Editing a nanobody against a Methylopila deaminase-reductase protein

The site posed a mixed chemical problem: its helices and loops set aspartates and glutamates close beside leucines and aromatic rings. A binder had to cover nonpolar surface without stranding carboxylates, which are costly to pull out of water unless they receive polar partners. The target was a bacterial bifunctional deaminase-reductase C-terminal domain-containing protein from Methylopila, and the binder was a 120-residue nanobody (VHH).

Target sequence: MPHIIYYAATSLDGRLAGPGDALAFLEALADPESYGDDAFEPFFDTVDAIVMGAKTFAVLQAAILADEADGWPYGDRRTIVMTRKDRIAPMAGAEVEAFAGTPRELAEALDAAGSGRVWLAGGGRLAGAFFDDDLVDEIVLTLVPTILGEGPALAEGSGIPLRDFGLKGATQGANSVALRYVRLR

Starting nanobody: EVQLVESGGGLVQAGGSLRLSCAASGFTVSLKNVTWYRQAPGKEREWVAAILQPFYIFYADSVKGRFTISRDNSKNTVYLQMNSLKPEDTAVYYCNVRYYDSSYNRQNYWGQGTQVTVSS

Computed backbone of the complex, before any changes:
């Protein structure tokens, strides 16, 4: 089975975005004197495949299209979009494919393909489905120092079983912290 | 051996446009946090546009709708397209790149700056 890592940023109250999927609270990470750098690139260098929900893909797609010169940032890593749709809008330079099955079915398919480390990019509903199947091995979470009060949660779902994680590390920026948790089985 | 070199600044009339470039050598700009800053005389340096990992792009309120940050990985260059320029945009503009390298050492590189002057 692949090692699945949920790598995300939230507000202090666990929101991935504000109402209407607003990302303005993340602007605080733009000023390096206010926040330390995250370690995304060393993390991403270990990643074999990327998994995201359709809404998360749409957000990424809109950001890339607005930046005409930058193109797809993730190179030749497979990107799997969890959706019941049979088509995903193509992205130049991207290895993107749709997957209509369950999180467990995808994890089995990735294992069979030799994908050892998988970045679960979100959103919260998809992450909740992965937690419900106990598929998440690691959480890397950046806490942004604000309270949103509402908006999509880090993990969403009804009746998700309790899943215990052990703290493996914390990296403090100026006003943020990145936390690394590993699943206790 | 590591350099960030800004170019494209100059004198422009209000309402005009400029495109700033930040060419990197000695490292790649791909997958790194990139921020454009500016500093006007007598003021503190302030950020204006950022590309943050994994896929966030932000603008300061004072430039939203007028400035666009972008990155061309094939040229190892970051851009700031500045439209509808105003005299208050007059500043030295700096490009900043931050990341952790493969040895987990924090790297934080600044260019020398390029002057933008907007006349009324």
């Amino acid at each position: 089975m692949p090692h699945i890592i949920y790598y995300a940023a939230t507000s202090l109250d666990g929101r991935l975005a504000g109402p209407g999927d607003a990302l303005a609270f993340l602007e605080a990470l733009a000023d390096p004197e206010s926040y330390g750098d995250d370690a995304f690139e060393p993390f991403f260098d270990t990643v074999d495949a990327i998994v995201m929900g359709a809404k998360t893909f749409a957000v990424l797609q809109a950001a890339i299209l607005a930046d005409e010169a930058d193109g797809w940032p993730y190179g030749d890593r497979r990107t799997i979009v969890m959706t019941r749709k049979d088509r995903i809008a193509p992205m130049a330079g991207a290895e993107v494919e749709a997957f209509a099955g369950t999180p467990r079915e995808l994890a089995e398919a990735l294992d069979a393909a030799g994908s050892g480390r998988v970045w679960l990019a979100g959103g919260g509903r998809l992450a909740g489905a992965f937690f419900d199947d106990d598929l998440v091995d690691e959480i890397v979470l950046t806490l942004v120092p604000t309270i949103l009060g509402e908006g999509p949660a880090l993990a969403e779902g009804s009746g998700i079983p309790l899943r215990d994680f052990g703290l493996k590390g914390a990296t403090q920026g100026a006003n943020s912290v990145a936390l690394r948790y590993v699943r206790l089985r | 051996e590591v350099q960030l070199v800004e170019s494209g600044g100059g004198l422009v009339q209000a309402g005009g446009s400029l495109r700033l470039s930040c060419a990197a050598s000695g490292f790649t700009v791909s997958l790194k946090n990139v921020t454009w800053y500016r500093q006007a005389p007598g003021k503190e340096r302030e950020w204006v546009a950022a590309i943050l990992q994994p896929f966030y792009i932000f603008y300061a309120d004072s430039v939203k709708g007028r400035f666009t940050i972008s990155r061309d990985n094939s040229k190892n260059t970051v851009y700031l397209q500045m439209n509808s320029l105003k005299p208050e945009d007059t500043a030295v503009y700096y490009c900043n790149v931050r990341y952790y390298d493969s040895s987990y050492n924090r790297q934080n590189y600044w260019g020398q700056g390029t002057q933008v002057t907007v006349s009324s």

All structures were computed, so every effect on binding is a prediction and none was measured. Residues were numbered sequentially along each chain, without an antibody numbering scheme. Each variant made one edit to the running best, initially the starting nanobody, and was compared with it.

1. The variant with phenylalanine in place of Tyr104, in CDR3, showed essentially unchanged predicted binding. The tyrosine had rested against target Pro42, whereas phenylalanine only grazed target Thr171. Neither the hydroxyl nor the proline contact appeared to contribute much here. Tyr104 was retained.

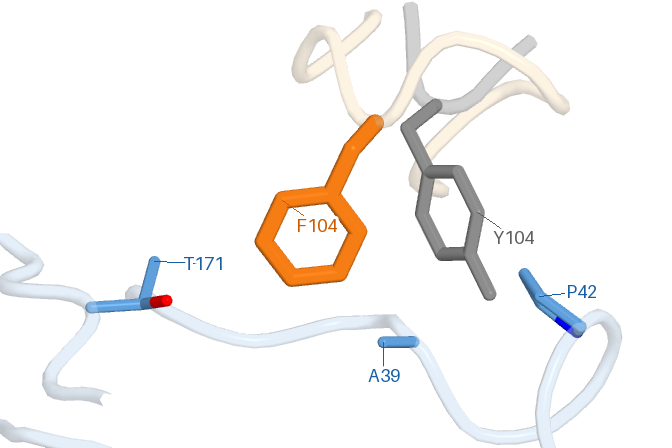
Phenylalanine (orange) in place of binder Tyr104 (gray), with target Ala39, Pro42 and Thr171 in blue. Here and below, any dashes link polar atoms that lie close in one sampled model; the text goes by what most predictions agree on, which may be fewer bonds.

2. Arginine in place of Leu31, in CDR1, versus the running best: predicted to be about equivalent. Leucine had lain against target Glu41, Phe44 and Tyr74. Arginine kept the aromatic contacts and formed a salt bridge with target Asp76, but left Glu41 and approached the positive charge of target Arg77. Attraction and repulsion may have roughly cancelled, and Leu31 stayed.

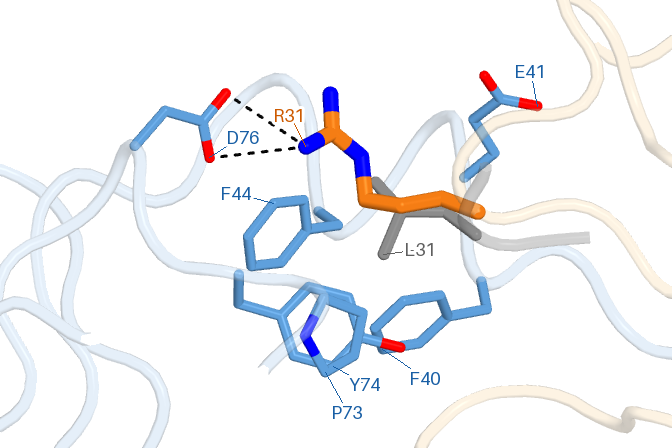
Arginine in place of binder Leu31, with target Glu41, Phe44, Tyr74 and Asp76.

3. In the computational screen, threonine in place of Leu52, in CDR2, was predicted to weaken binding. Leucine had covered target Leu29 and Ala30, while threonine found no lasting partner. Binder Asn33 gained contact with target Asp38, but binder Trp47 and Phe58 lost target Glu27 and Leu23, respectively. The shorter, more polar side chain probably filled this nonpolar spot poorly. Leu52 was kept.

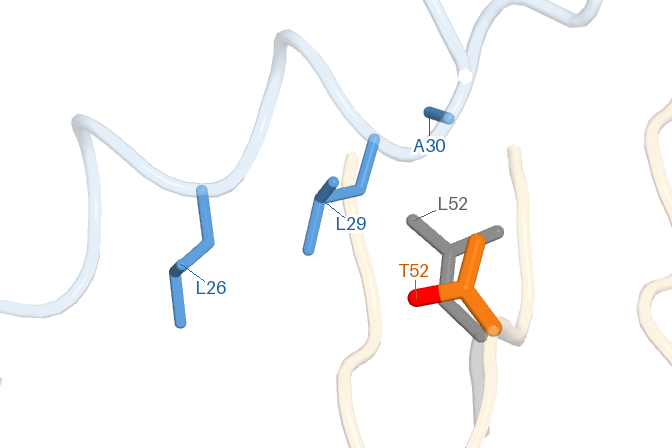
Threonine in place of binder Leu52, with target Leu26, Leu29 and Ala30.

4. Aspartate in place of Tyr99, in CDR3, was worth a look, because it was predicted to impair binding. The tyrosine had only brushed target Glu41, and the variant could not be placed reliably on the target, so contacts did not explain the loss. Repulsion from the acidic surface or lost support for the loop were possible causes. Tyr99 remained.

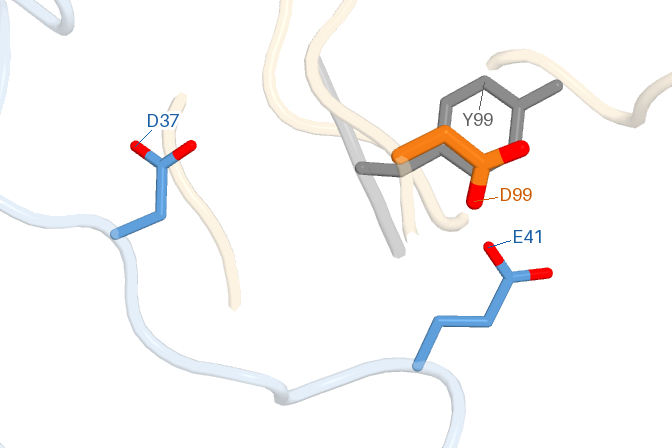
Aspartate in place of binder Tyr99, with target Asp37 and Glu41.

5. The variant with leucine in place of Asn33, in CDR1, showed poorer predicted binding. Asparagine had made only glancing contact with target Asp38, and with leucine the binding arrangement was uncertain. A nonpolar group may have suited this acidic neighbourhood less well than an amide, though the contacts could not establish that. The edit was dropped.

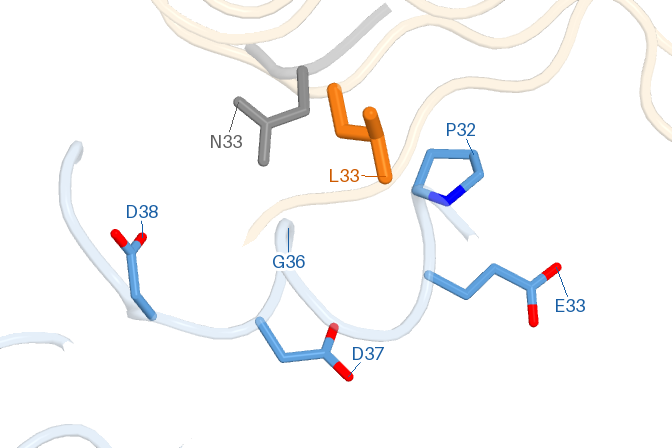
Leucine in place of binder Asn33, with target Glu33, Asp37 and Asp38.

6. Histidine in place of Lys32, in CDR1, versus the running best: stronger computed binding. Lysine had formed a salt bridge with target Glu41; histidine stayed against that residue and hydrogen-bonded to it instead. The nanobody also shifted. Binder Ser30 and Pro54 met target Pro73, with Ser30 hydrogen-bonding to its backbone, while Pro54 gave up target Phe40, Trp119 and a backbone hydrogen bond to Tyr74. A more compact donor may have allowed better seating. This variant became the running best.

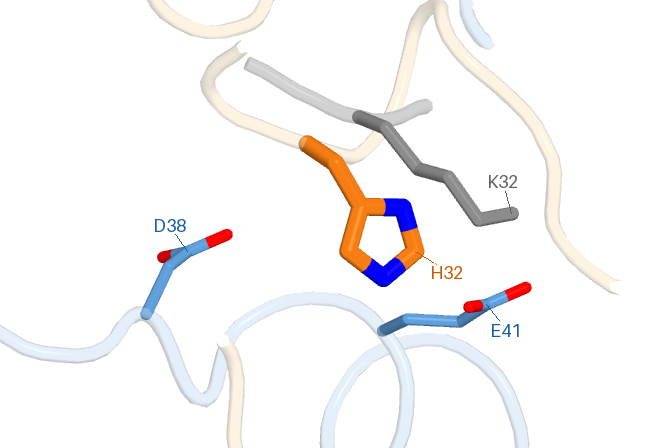
Histidine in place of binder Lys32, with target Asp38 and Glu41.

7. In the screen, proline in place of Gln53, in CDR2, was predicted to weaken binding. Glutamine had leaned on target Phe40, whereas proline held no consistent contact. Its ring has little reach and restricts the backbone, either of which could have mattered. Gln53 stayed.

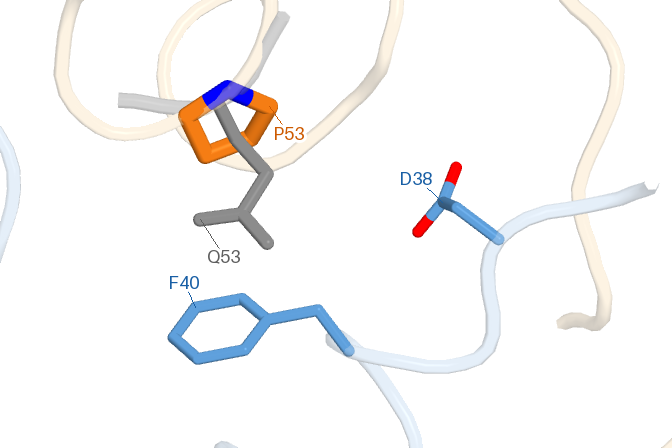
Proline in place of binder Gln53, with target Asp38 and Phe40.

8. Histidine in place of Leu31 merited a note, because it impaired modelled binding. In the running best, this CDR1 leucine touched target Phe40, Glu41 and Phe44; histidine lay against Phe44 and Tyr74. New contacts arose elsewhere, including a salt bridge from binder Arg45 to target Glu33, but binder Pro54 and Phe55 lost target Pro73 and Leu60, respectively. The aromatic patch perhaps accommodated an aliphatic chain, whether leucine or the stem of arginine, better than a rigid polar ring. Leu31 was retained.

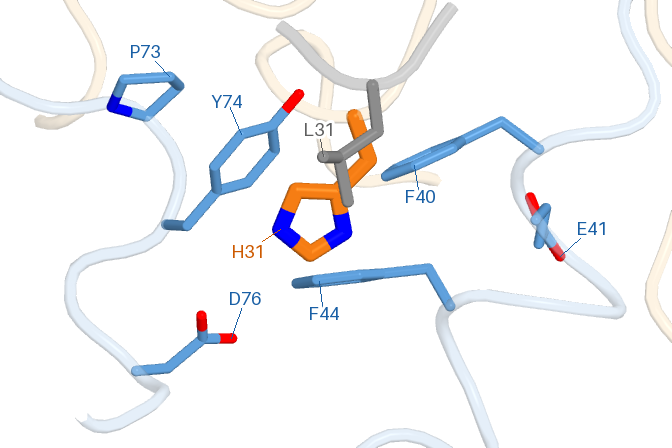
Histidine in place of binder Leu31, with target Phe40, Glu41, Phe44 and Tyr74.

9. The variant with lysine in place of Arg106, in CDR3, showed about the same predicted binding. Arginine had lain against target Asp37 in a salt bridge, while lysine only skimmed target Asp37 and Gln172. The bridge apparently added little, as is common when water competes for both charges. The running best did not change.

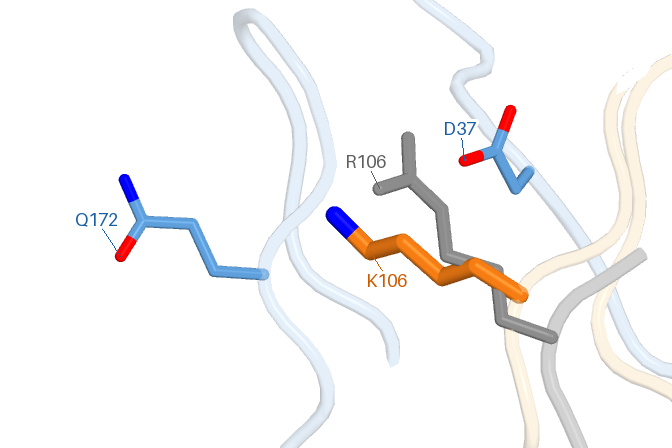
Lysine in place of binder Arg106, with target Asp37 and Gln172.

10. Glycine in place of Gln53 versus the running best: predicted to be much weaker. The edit removed the CDR2 side chain that had met target Phe40, and no dependable arrangement of the complex emerged. Lost packing and a looser loop were plausible causes, but neither could be confirmed. The edit was discarded.

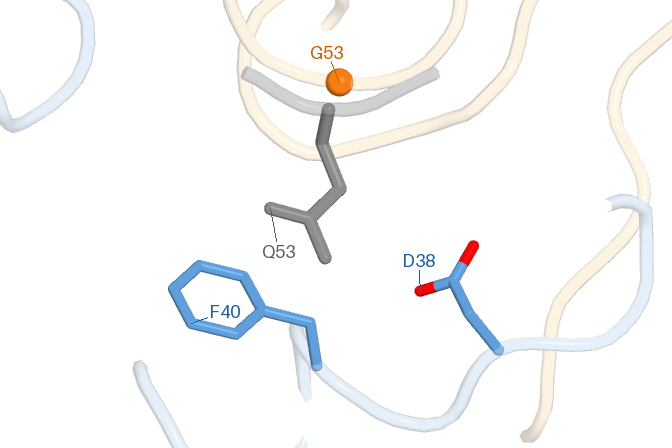
Glycine in place of binder Gln53, with target Asp38 and Phe40.

11. In the screen, arginine in place of Gln53 was predicted to leave binding roughly unchanged. Arginine preserved the contact with target Phe40 and added a salt bridge to target Asp38. Among other adjustments, binder Tyr100 settled against Asp38 but lost its backbone hydrogen bond to that residue and its contact with target Thr171. Gains and losses seemed to balance, and Gln53 remained.

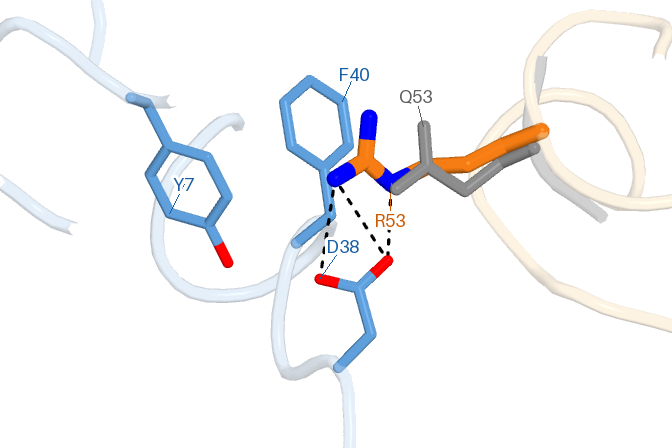
Arginine in place of binder Gln53, with target Tyr7, Asp38 and Phe40.

12. Phenylalanine in place of Gln53 was worth noting, because it impaired predicted binding. The ring kept target Phe40 and added target Tyr74, and binder Tyr104 gained target Pro42, so the contacts alone did not account for the decline. One possibility was that a side chain so close to target Asp38 needed a polar tip, which glutamine and arginine both supplied. The edit was not carried forward.

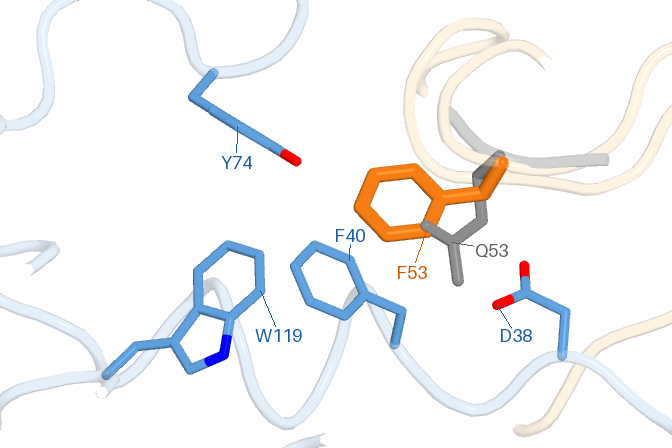
Phenylalanine in place of binder Gln53, with target Asp38, Phe40, Tyr74 and Trp119.

13. The variant with asparagine in place of His32, in CDR1, showed far better predicted binding. Asparagine kept the hydrogen bond to target Glu41 without pressing against it as histidine had. New hydrogen bonds joined the backbone of binder Thr28 to target Glu41, and binder Gln53 to target Asp38. Binder Tyr37 reached target Glu33, although binder Tyr100 lost its backbone bond to Asp38. The small, neutral amide probably left room for neighbouring donors to engage the carboxylates. This variant became the running best.

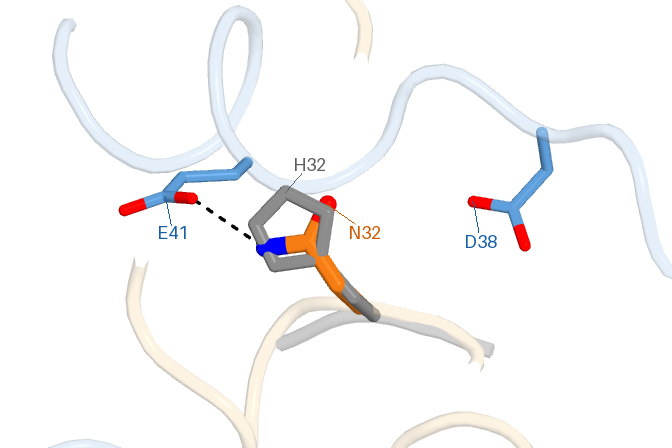
Asparagine in place of binder His32, with target Asp38 and Glu41.

14. Tyrosine in place of Phe27, in CDR1, versus the running best: much weaker computed binding. Phenylalanine had scarcely reached target Glu41, and tyrosine had no persistent partner. Binder Arg98 gained a salt bridge with target Asp37, while binder Tyr37 lost target Glu33. These changes hardly explained so large a drop; the added hydroxyl may have disturbed the internal packing of CDR1. Phe27 was kept.

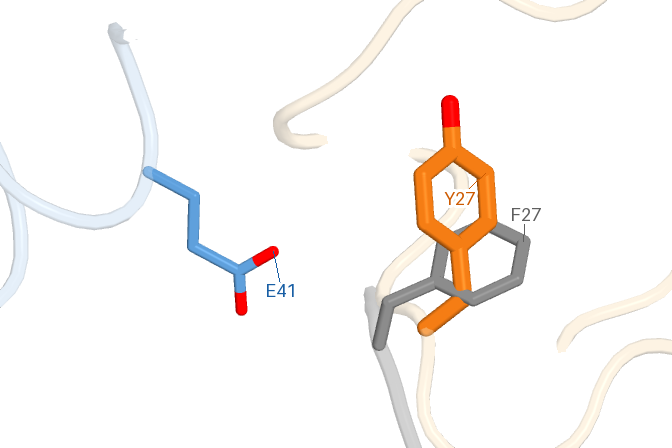
Tyrosine in place of binder Phe27, with target Glu41.

15. In the screen, arginine in place of Gln53, now alongside binder Asn32, was predicted to leave binding about the same. Glutamine already hydrogen-bonded to target Asp38, and arginine substituted a salt bridge while staying against target Phe40. Binder Tyr37 moved from target Glu33 to Pro32, and the backbone of binder Asn73 hydrogen-bonded to target Asp70. A full charge seemed to offer no advantage over the amide, and Gln53 stayed.

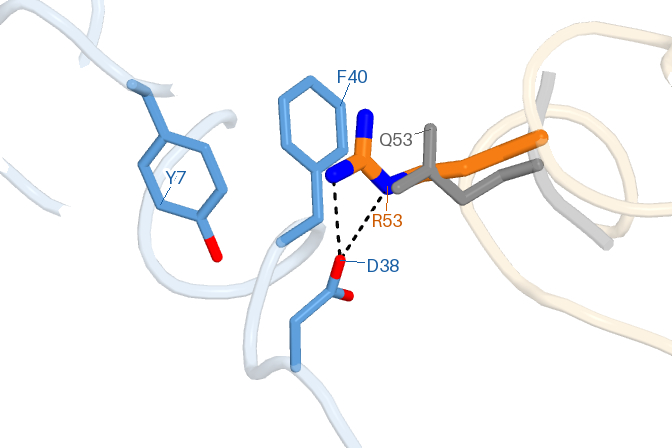
Arginine in place of binder Gln53, with target Tyr7, Asp38 and Phe40.

16. Glycine in place of Gln53, also alongside binder Asn32, deserved a look, because it severely impaired predicted binding. Both the hydrogen bond to target Asp38 and the contact with target Phe40 disappeared, and glycine formed nothing lasting instead. Together with the earlier glycine variant, this suggested that the position needed a side chain in either background. The edit was dropped.

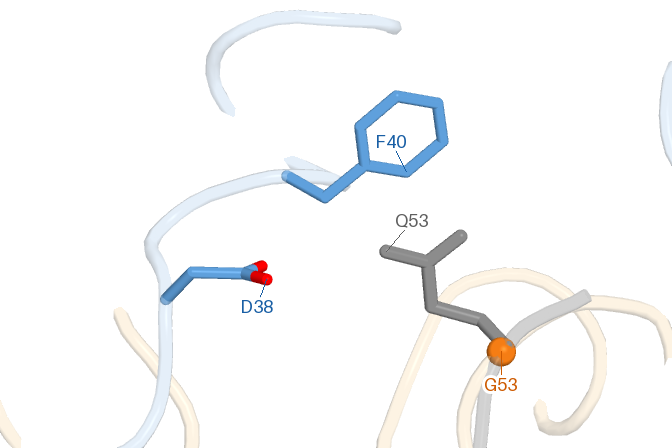
Glycine in place of binder Gln53, with target Asp38 and Phe40.

17. The variant with lysine in place of Tyr100, in CDR3, showed poorer predicted binding. Tyrosine had hydrogen-bonded to target Asp37 and spread across Asp37, Asp38, Ala39 and Pro42; lysine offered only a salt bridge to Asp38. Binder Thr35 and Tyr37 gained contacts around target Pro32, but binder Gln53 lost its bond to Asp38, and binder Tyr104 left target Ala39 and Pro42. Lysine may have competed with Gln53 while sacrificing the ring's broad coverage. Tyr100 was retained.

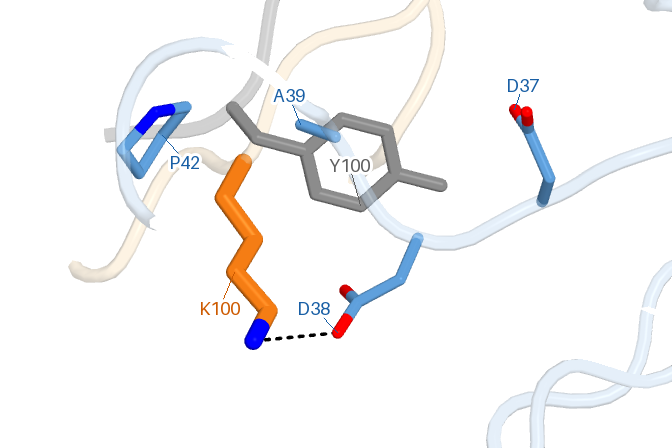
Lysine in place of binder Tyr100, with target Asp37, Asp38, Ala39 and Pro42.

The overall best was variant 13, which differed from the start only by asparagine in place of Lys32, reached by way of histidine. Its predicted binding was far better than that of the starting nanobody, and its interface was modelled with moderate confidence.

Final nanobody: EVQLVESGGGLVQAGGSLRLSCAASGFTVSLNNVTWYRQAPGKEREWVAAILQPFYIFYADSVKGRFTISRDNSKNTVYLQMNSLKPEDTAVYYCNVRYYDSSYNRQNYWGQGTQVTVSS

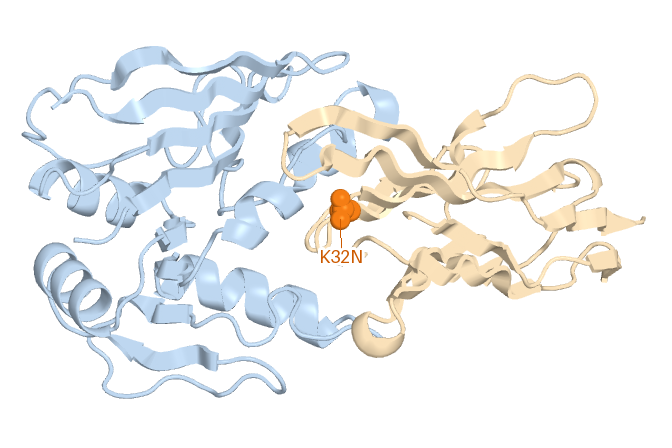
The final complex, with the target in pale blue, the nanobody in pale orange and binder Asn32 as orange spheres.

For this target, the predictions favored well-placed hydrogen-bond donors over added positive charge. Binder position 32 did best with a small neutral amide, which shared target Glu41 with binder Thr28. Position 53 favored a long side chain with a polar tip, glutamine or arginine, that could lie against target Phe40 and reach Asp38. Position 100 favored tyrosine over lysine along the target stretch from Asp37 to Pro42.

On the nonpolar side, binder Leu31 suited the aromatic patch around target Phe44, with arginine tolerated in the starting design, where position 52 also favored leucine over threonine. Binder Trp47, Phe55, Tyr56 and Phe58 covered target surface that included Leu23, Leu26, Ala30 and Leu60, but were never edited. Conservative edits at binder positions 104 and 106 made little predicted difference.

The predictions weighed most heavily against glycine at binder position 53 and tyrosine at 27. They also disfavored proline or phenylalanine at 53, histidine at 31, leucine at 33 and aspartate at 99. Binder Phe27, Asn33 and Tyr99 had hardly touched the target, yet the predictions favored keeping each over the replacement tried.